Interviewer: The target is an SCP2 domain-containing protein from Verrucomicrobiota, with this sequence: MNALETLIAEAATRRLGGAGRVTALTLGTEDVDVTVELDGQPAPVSFRAEGLRWSVQGGDFRLTFAAARCSLPWLHALLQAWAEKTGRTVTFPDELRFLPLKLRLRRAD

The starting minibinder is: GMSPEEIAAVYLEVAKNPVNRRFKRKYKKAKKKAEEEAKKEKDPERASIDAIAAAILGMIFGAGQEDEIQRTIDEVERQQ

Here is the predicted structure of the unmutated complex.
């Protein structure tokens, strides 16, 4: 992990608040890989999202992915169901704090 | 693709699992606390790093996951 990825992993671990710990994170221009130890799981969980794009629509910051997978079967099933329901999109109110992510990730057309 | 019934079945199975329920309670509490702490953050660099972390966790665990589970169950039951 580079310095930025380390800081992101630490921030993600803080957000998990004892539910898990992010032990590895790689953020590319259109993909992300994460390894997380989840409380109650005997093995680390790997997650990968591909085809990441961002856009701003009506004041919302939207992050879309073409595909995602997770090594933990029940979490993977949940991920697929949730992704199907949401159109593989995560939405946040658009704020200046997303600018560094916008600069690193590929923009949607 | 998944039918609405297949989606609801996944959500229902996850909701009934005791280990998963304990994890989701911890995560929901942690997420609420993290969002409150994010509002207090004054350092733009720390705020941006936290925003990236939030986006990544949102992809892994699904934003609004509990509400989506309940809405999906309700929709399937209404169609029956």
């Amino acid at each position: 992990m580079n310095a930025l990825e380390t800081l992101i992993a630490e921030a993600a671990t803080r957000r998990l608040g004892g539910a898990g710990r992010v032990t590895a994170l790689t953020l590319g221009t259109e993909d992300v890989d994460v390894t997380v130890e989840l409380d109650g799981q005997p093995a680390p969980v790997s997650f990968r999202a591909e085809g990441l794009r961002w856009s701003v629509q009506g004041g919302d910051f939207r992050l879309t992915f073409a595909a995602a997978r997770c090594s933990l079967p029940w979490l993977h099933a949940l991920l697929q169901a949730w992704a199907e329901k949401t159109g593989r999109t995560v939405t946040f109110p658009d704020e200046l704090r997303f600018l560094p992510l916008k600069l690193r990730l590929r923009r949607a057309d | 693709g998944m039918s609405p019934e297949e989606i609801a079945a996944v959500y229902l199975e996850v909701a009934k699992n005791p280990v998963n329920r304990r994890f989701k309670r911890k995560y929901k509490k942690a997420k609420k606390k993290a969002e409150e702490e994010a509002k207090k953050e004054k350092d733009p660099e720390r705020a941006s790093i936290d925003a990236i972390a939030a986006a990544i966790l949102g992809m892994i665990f699904g934003a609004g996951q509990e509400d989506e589970i309940q809405r999906t169950i309700d929709e399937v039951e209404r169609q029956q």

Designer: All structures and changes in binding here are computed, not measured.

Interviewer: What does p.Ile7Val do to the binder?

Designer: Predicted binding is essentially unchanged. In the first helix, isoleucine rests against the target's Glu84, while the shorter valine meets Ala81 and Lys85. Either seems adequate, and the starting sequence remains the working design.

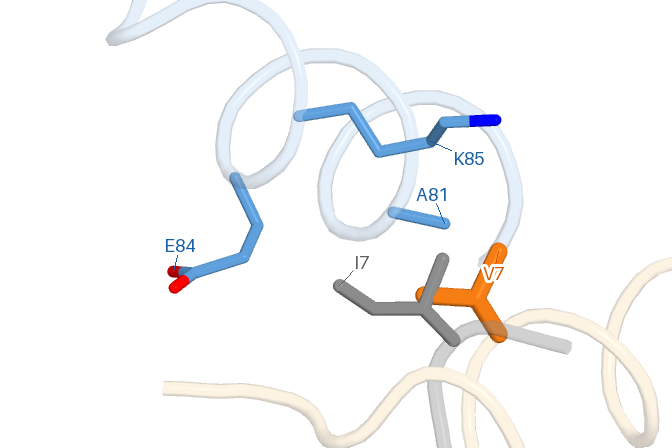
p.Ile7Val beside target Ala81, Glu84 and Lys85, with the old side chain gray, the new one orange and target residues blue. The close-ups each come from a single predicted structure, whose polar contacts are dashed; the discussion ignores those that don't recur across predictions.

Interviewer: And p.Glu75Ser, in the fourth helix?

Designer: It is predicted to bind about as well, and is not kept. Neither side chain makes lasting contact with the target, and small shifts elsewhere bring no net gain.

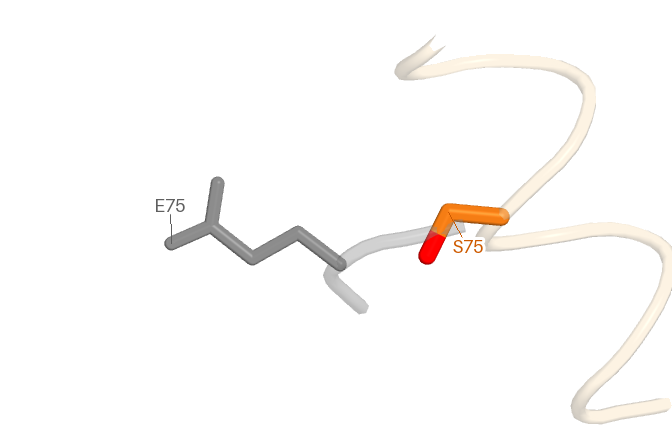
p.Glu75Ser, with the old binder overlaid on the new pose and no target residue near enough to show.

Interviewer: What about p.Met2Leu + p.Phe23Tyr + p.Lys26Leu?

Designer: This mutant is predicted to bind more weakly, so it is dropped. Leu2 adds a backbone hydrogen bond to the target's Glu84, and Tyr23 hydrogen-bonds to the target's Gln41 and Asp39 backbone. But Leu26 cannot form the lysine's salt bridge with Asp39. That loss may outweigh the gains, though the mutations are not tested separately.

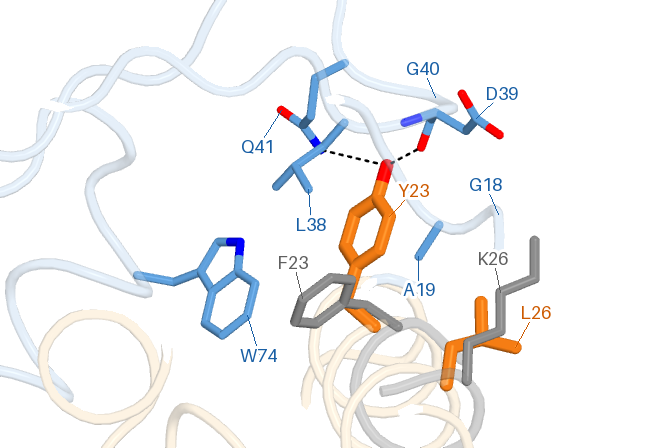
p.Phe23Tyr + p.Lys26Leu near target Ala19, Leu38, Asp39, Gln41 and Trp74.

Interviewer: How does p.Glu35Asp fare?

Designer: It is predicted to bind more tightly and becomes the working design. In the second helix, glutamate only grazes the target's Arg15, whereas aspartate forms a salt bridge with it. The charge is the same, so the shorter side chain probably places it better.

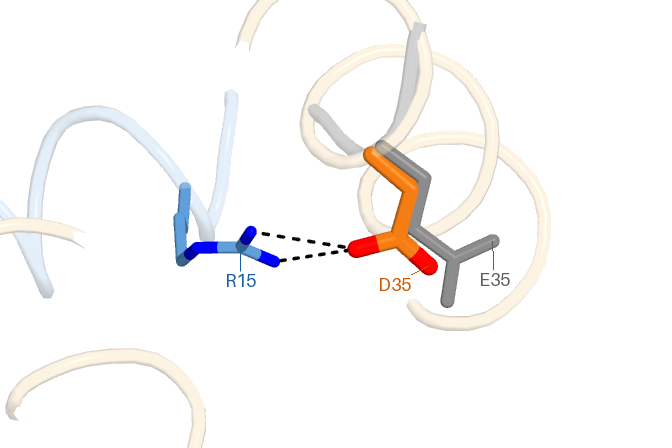
p.Glu35Asp beside target Arg15.

Interviewer: What happens with p.Val14Trp + p.Ala51Trp + p.Thr72Asp?

Designer: The combination is predicted to bind more weakly and is set aside. Trp14 keeps the valine's contact with target Trp74 but loses Leu78. Trp51 meets the target's Arg97 and Phe98, as alanine already does, and Asp72 gains a salt bridge with target Lys85. The large rings may fit poorly, but neither can be singled out.

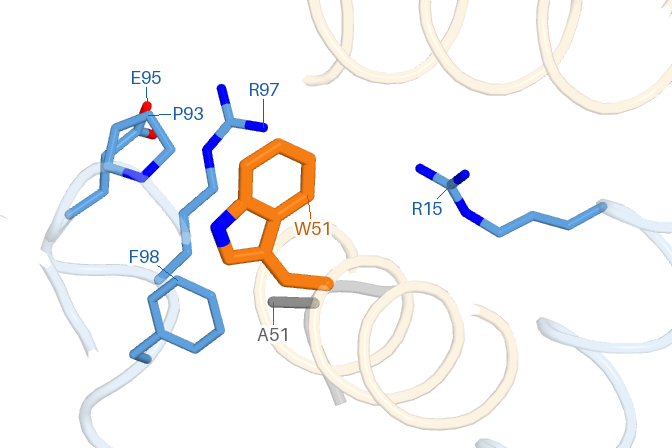
p.Ala51Trp near target Arg15, Arg97 and Phe98.

Interviewer: And p.Ala63Glu, in the loop after the third helix?

Designer: This one is predicted to bind more tightly, and the working design takes it up. Alanine scarcely reaches the target's Val90, while glutamate lies against both Val90 and Phe92. The binder's Met59 also gains contact with Val90. No salt bridge appears, so the benefit probably comes from the longer side chain covering this nonpolar strand.

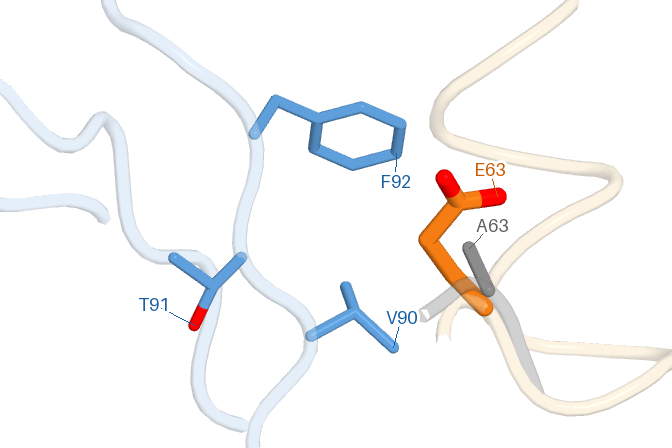
p.Ala63Glu beside target Val90, Thr91 and Phe92.

Interviewer: What of p.Gly1Glu + p.Ile52Ala + p.Ile69Thr?

Designer: Together they give a mutant predicted to bind more weakly, which is not kept. Glu1 brings a negative charge close to the target's Glu84. Ala52 still touches target Ile8 and Leu101, but with less bulk, and Thr69 trades contact with target Leu78 for a hydrogen bond to Trp82. Repulsion or reduced nonpolar packing could be responsible.

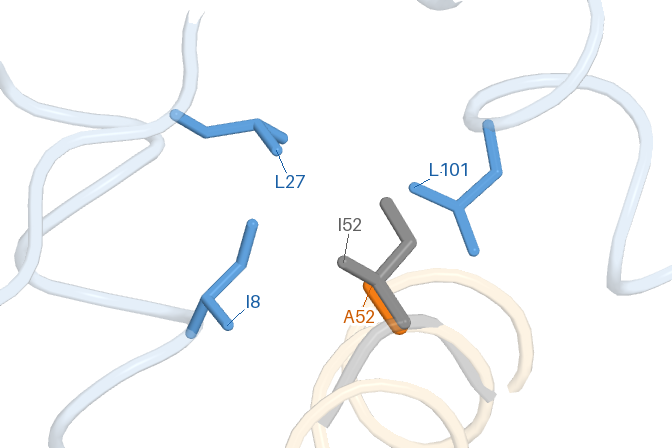
p.Ile52Ala among target Ile8, Leu27 and Leu101.

Interviewer: What does p.Ile52Val do alone?

Designer: Predicted binding holds steady, so isoleucine stays. Valine in the third helix keeps the contacts with target Ile8 and Leu101, suggesting that this nonpolar spot tolerates one carbon fewer.

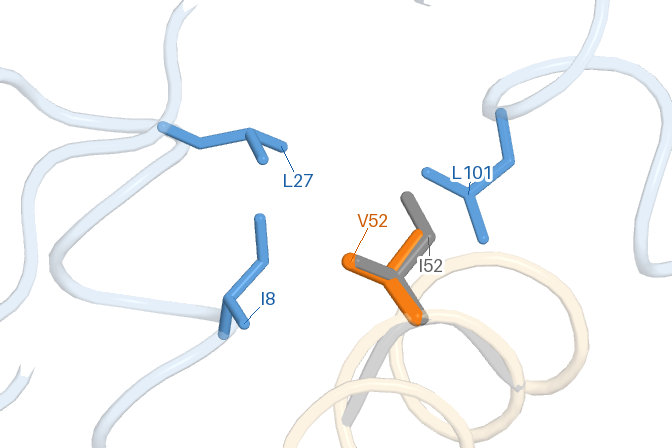
p.Ile52Val among target Ile8, Leu27 and Leu101.

Interviewer: And p.Val10Asp?

Designer: It is predicted to bind much more weakly and is discarded. Valine sits against the target's Ala77 and Ala81, and aspartate retains only Ala77. The binder's Met2 and Ile7 also lose contact with that target helix. A carboxylate probably gives up water here with no partner to compensate, loosening the binder's amino-terminal end.

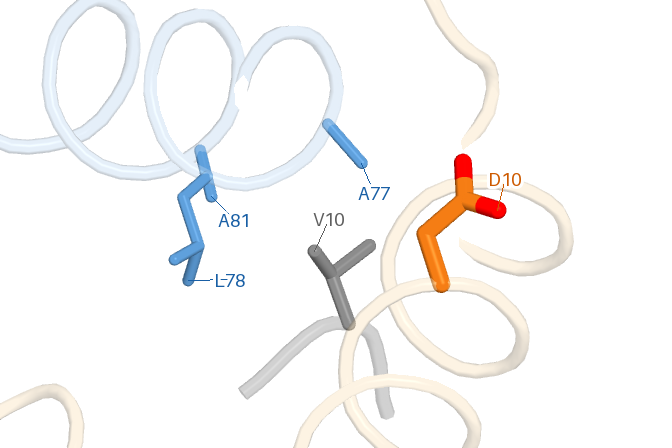
p.Val10Asp beside target Ala77, Leu78 and Ala81.

Interviewer: How about p.Glu68Asn?

Designer: The mutant is predicted to bind more weakly, so glutamate remains. From the fourth helix it forms a salt bridge with the target's Lys85, which the shorter, neutral asparagine hardly reaches. The lost charge pair is the likely cost.

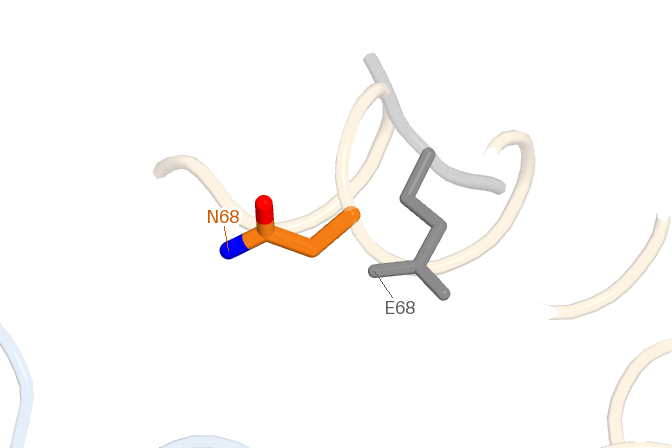
p.Glu68Asn, with the old binder overlaid on the new pose and no target residue near enough to show.

Interviewer: What comes of p.Leu57Tyr?

Designer: It is predicted to bind far more weakly, and leucine is retained. Both side chains contact the target's Ala12, Arg15 and Leu16 from the third helix. With tyrosine, however, the binder's Phe23 loses target Ala19, its Lys26 loses a hydrogen bond to the Gly18 backbone, and its Asp50 no longer packs against Arg15. The ring may be too large, pushing neighbouring surfaces apart.

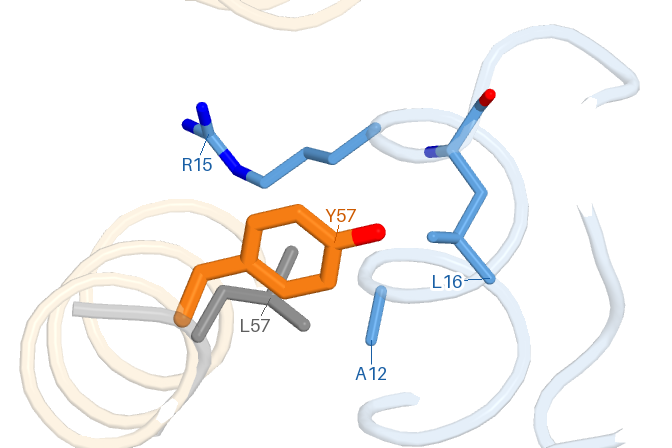
p.Leu57Tyr against target Ala12, Arg15 and Leu16.

Interviewer: And p.Ile69Arg?

Designer: This mutant is predicted to bind more weakly and is left behind. Arginine touches the target's Leu78 just as isoleucine does, so the contacts do not explain the result. A charge may simply suit that nonpolar neighbour poorly.

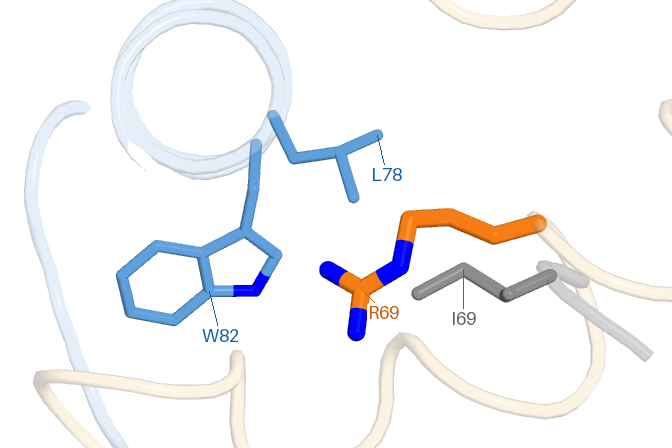
p.Ile69Arg near target Leu78 and Trp82.

Interviewer: What does p.Val14Asp do?

Designer: It is predicted to bind more weakly, so valine stays. Aspartate keeps contact with target Leu78 but loses Trp74, and the binder's Lys24 loses Trp74 too. A compact nonpolar side chain seems best able to meet both, which also fits the earlier tryptophan mutant.

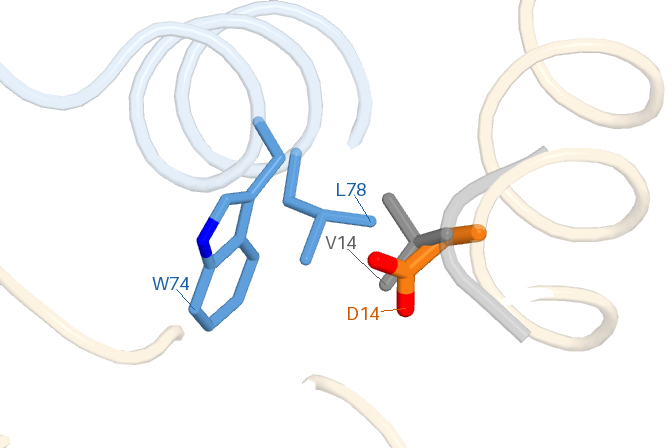
p.Val14Asp beside target Trp74 and Leu78.

Interviewer: What about p.Ala55Ser + p.Gln70Glu + p.Thr72Val?

Designer: The mutant is predicted to bind more tightly, and all three mutations enter the working design. Ala55 rests on the target's Phe92, whereas serine only brushes it and nearby nonpolar residues. Binder positions 70 and 72 have no lasting target contact before or after, and Ile69 loses target Leu78. The contacts do not account for the gain, and no single mutation can be credited.

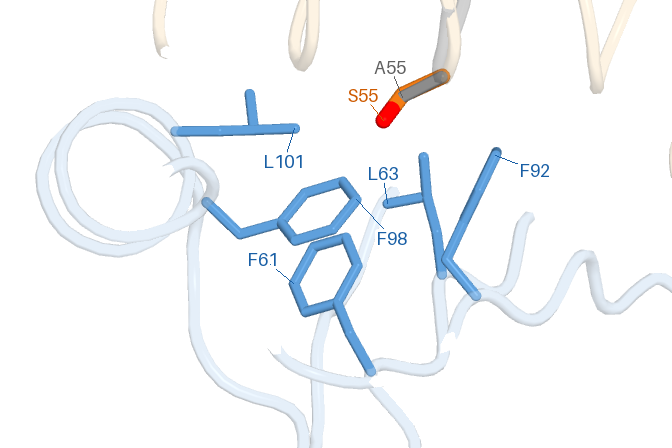
p.Ala55Ser among target Phe61, Leu63, Phe92, Phe98 and Leu101.

Interviewer: And p.Ala47Asp + p.Met59Glu + p.Glu63Val?

Designer: It is predicted to bind much more weakly and is rejected. Its placement on the target is too uncertain to describe new contacts. In the working design, Ala47 grazes target Arg97, Glu63 covers Val90 and Phe92, and Met59 nestles among Phe47, Leu52, Leu63, Phe65 and Val90. A charge in that hydrophobic pocket is a plausible cause, but the other mutations may contribute.

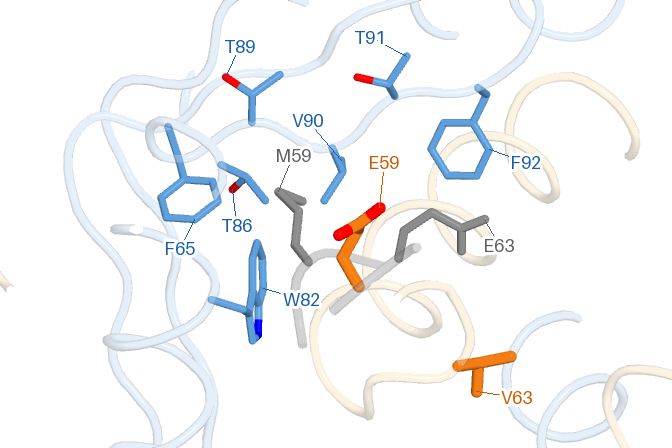
p.Met59Glu + p.Glu63Val, overlaid on the earlier design's pose, near target Phe65, Val90 and Phe92.

Interviewer: How does p.Ile52Val behave in the current working design?

Designer: Again, predicted binding is about the same, and isoleucine stays. Valine still meets target Ile8 and Leu101, even with serine now nearby at binder position 55.

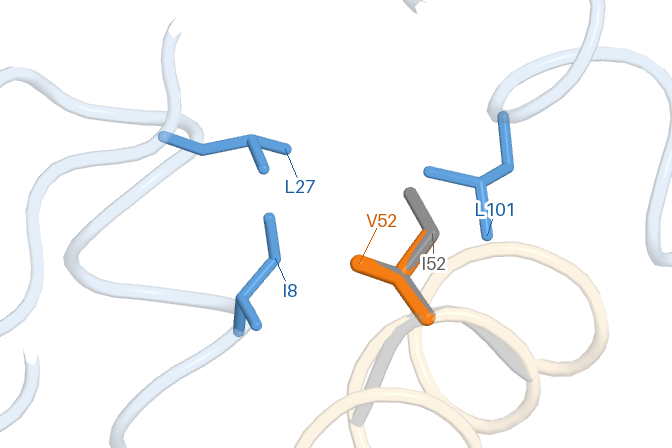
p.Ile52Val near target Ile8, Leu27 and Leu101.

Interviewer: And p.Tyr11Asp?

Designer: That mutant is predicted to bind more weakly and is not adopted. Tyrosine in the first helix covers the target's Leu78 and Ala81, while aspartate only skims Leu78. Losing the ring's broad packing surface probably explains it.

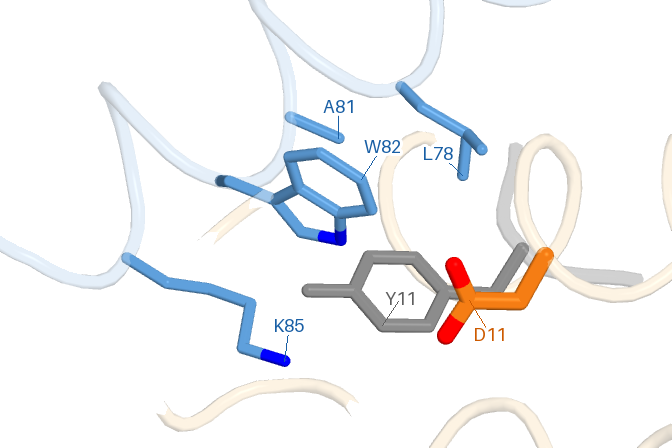
p.Tyr11Asp near target Leu78, Ala81, Trp82 and Lys85.

Interviewer: Which design comes out best overall?

Designer: The one carrying p.Glu35Asp + p.Ala55Ser + p.Ala63Glu + p.Gln70Glu + p.Thr72Val. It is predicted to bind much more tightly than the start, with a confidently modelled interface. Its sequence is: GMSPEEIAAVYLEVAKNPVNRRFKRKYKKAKKKADEEAKKEKDPERASIDAIAASILGMIFGEGQEDEIERVIDEVERQQ

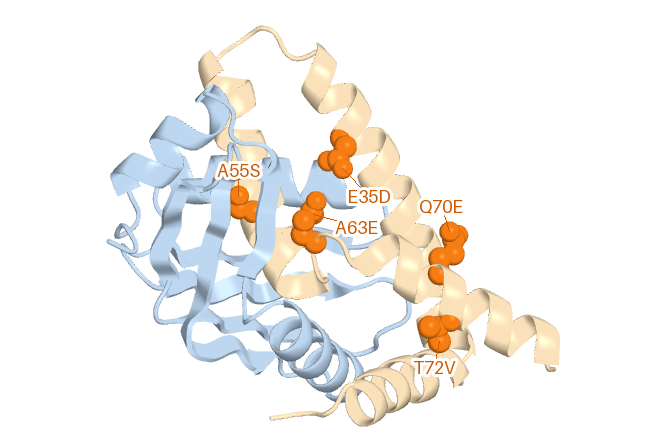
The final complex, with the target pale blue, the binder pale orange and side chains that differ from the start as orange spheres.

Interviewer: So what does this target want from a binder?

Designer: The predictions favor well-fitted nonpolar side chains on two surfaces. The binder's third helix supplies isoleucine or valine at 52, leucine at 57 and methionine at 59, alongside Ile56, Ile60 and Phe61, which no mutant probes. Its first helix lays Val10, Tyr11 and Val14 against the target helix bearing Trp74, Ala77, Leu78 and Ala81.

Around these, they favor binder Asp35 paired with target Arg15, Glu68 paired with Lys85, and Glu63 reaching across Val90 and Phe92. Binder Lys26 also pairs with target Asp39, though its contribution is not isolated. The final design's Ser55, Glu70 and Val72 are supported only as a set.

The predictions argue against aspartate at binder positions 10, 11 and 14, arginine at 69, a ring as large as tyrosine at 57, losing the acid at 68 and, less certainly, a charge at 59.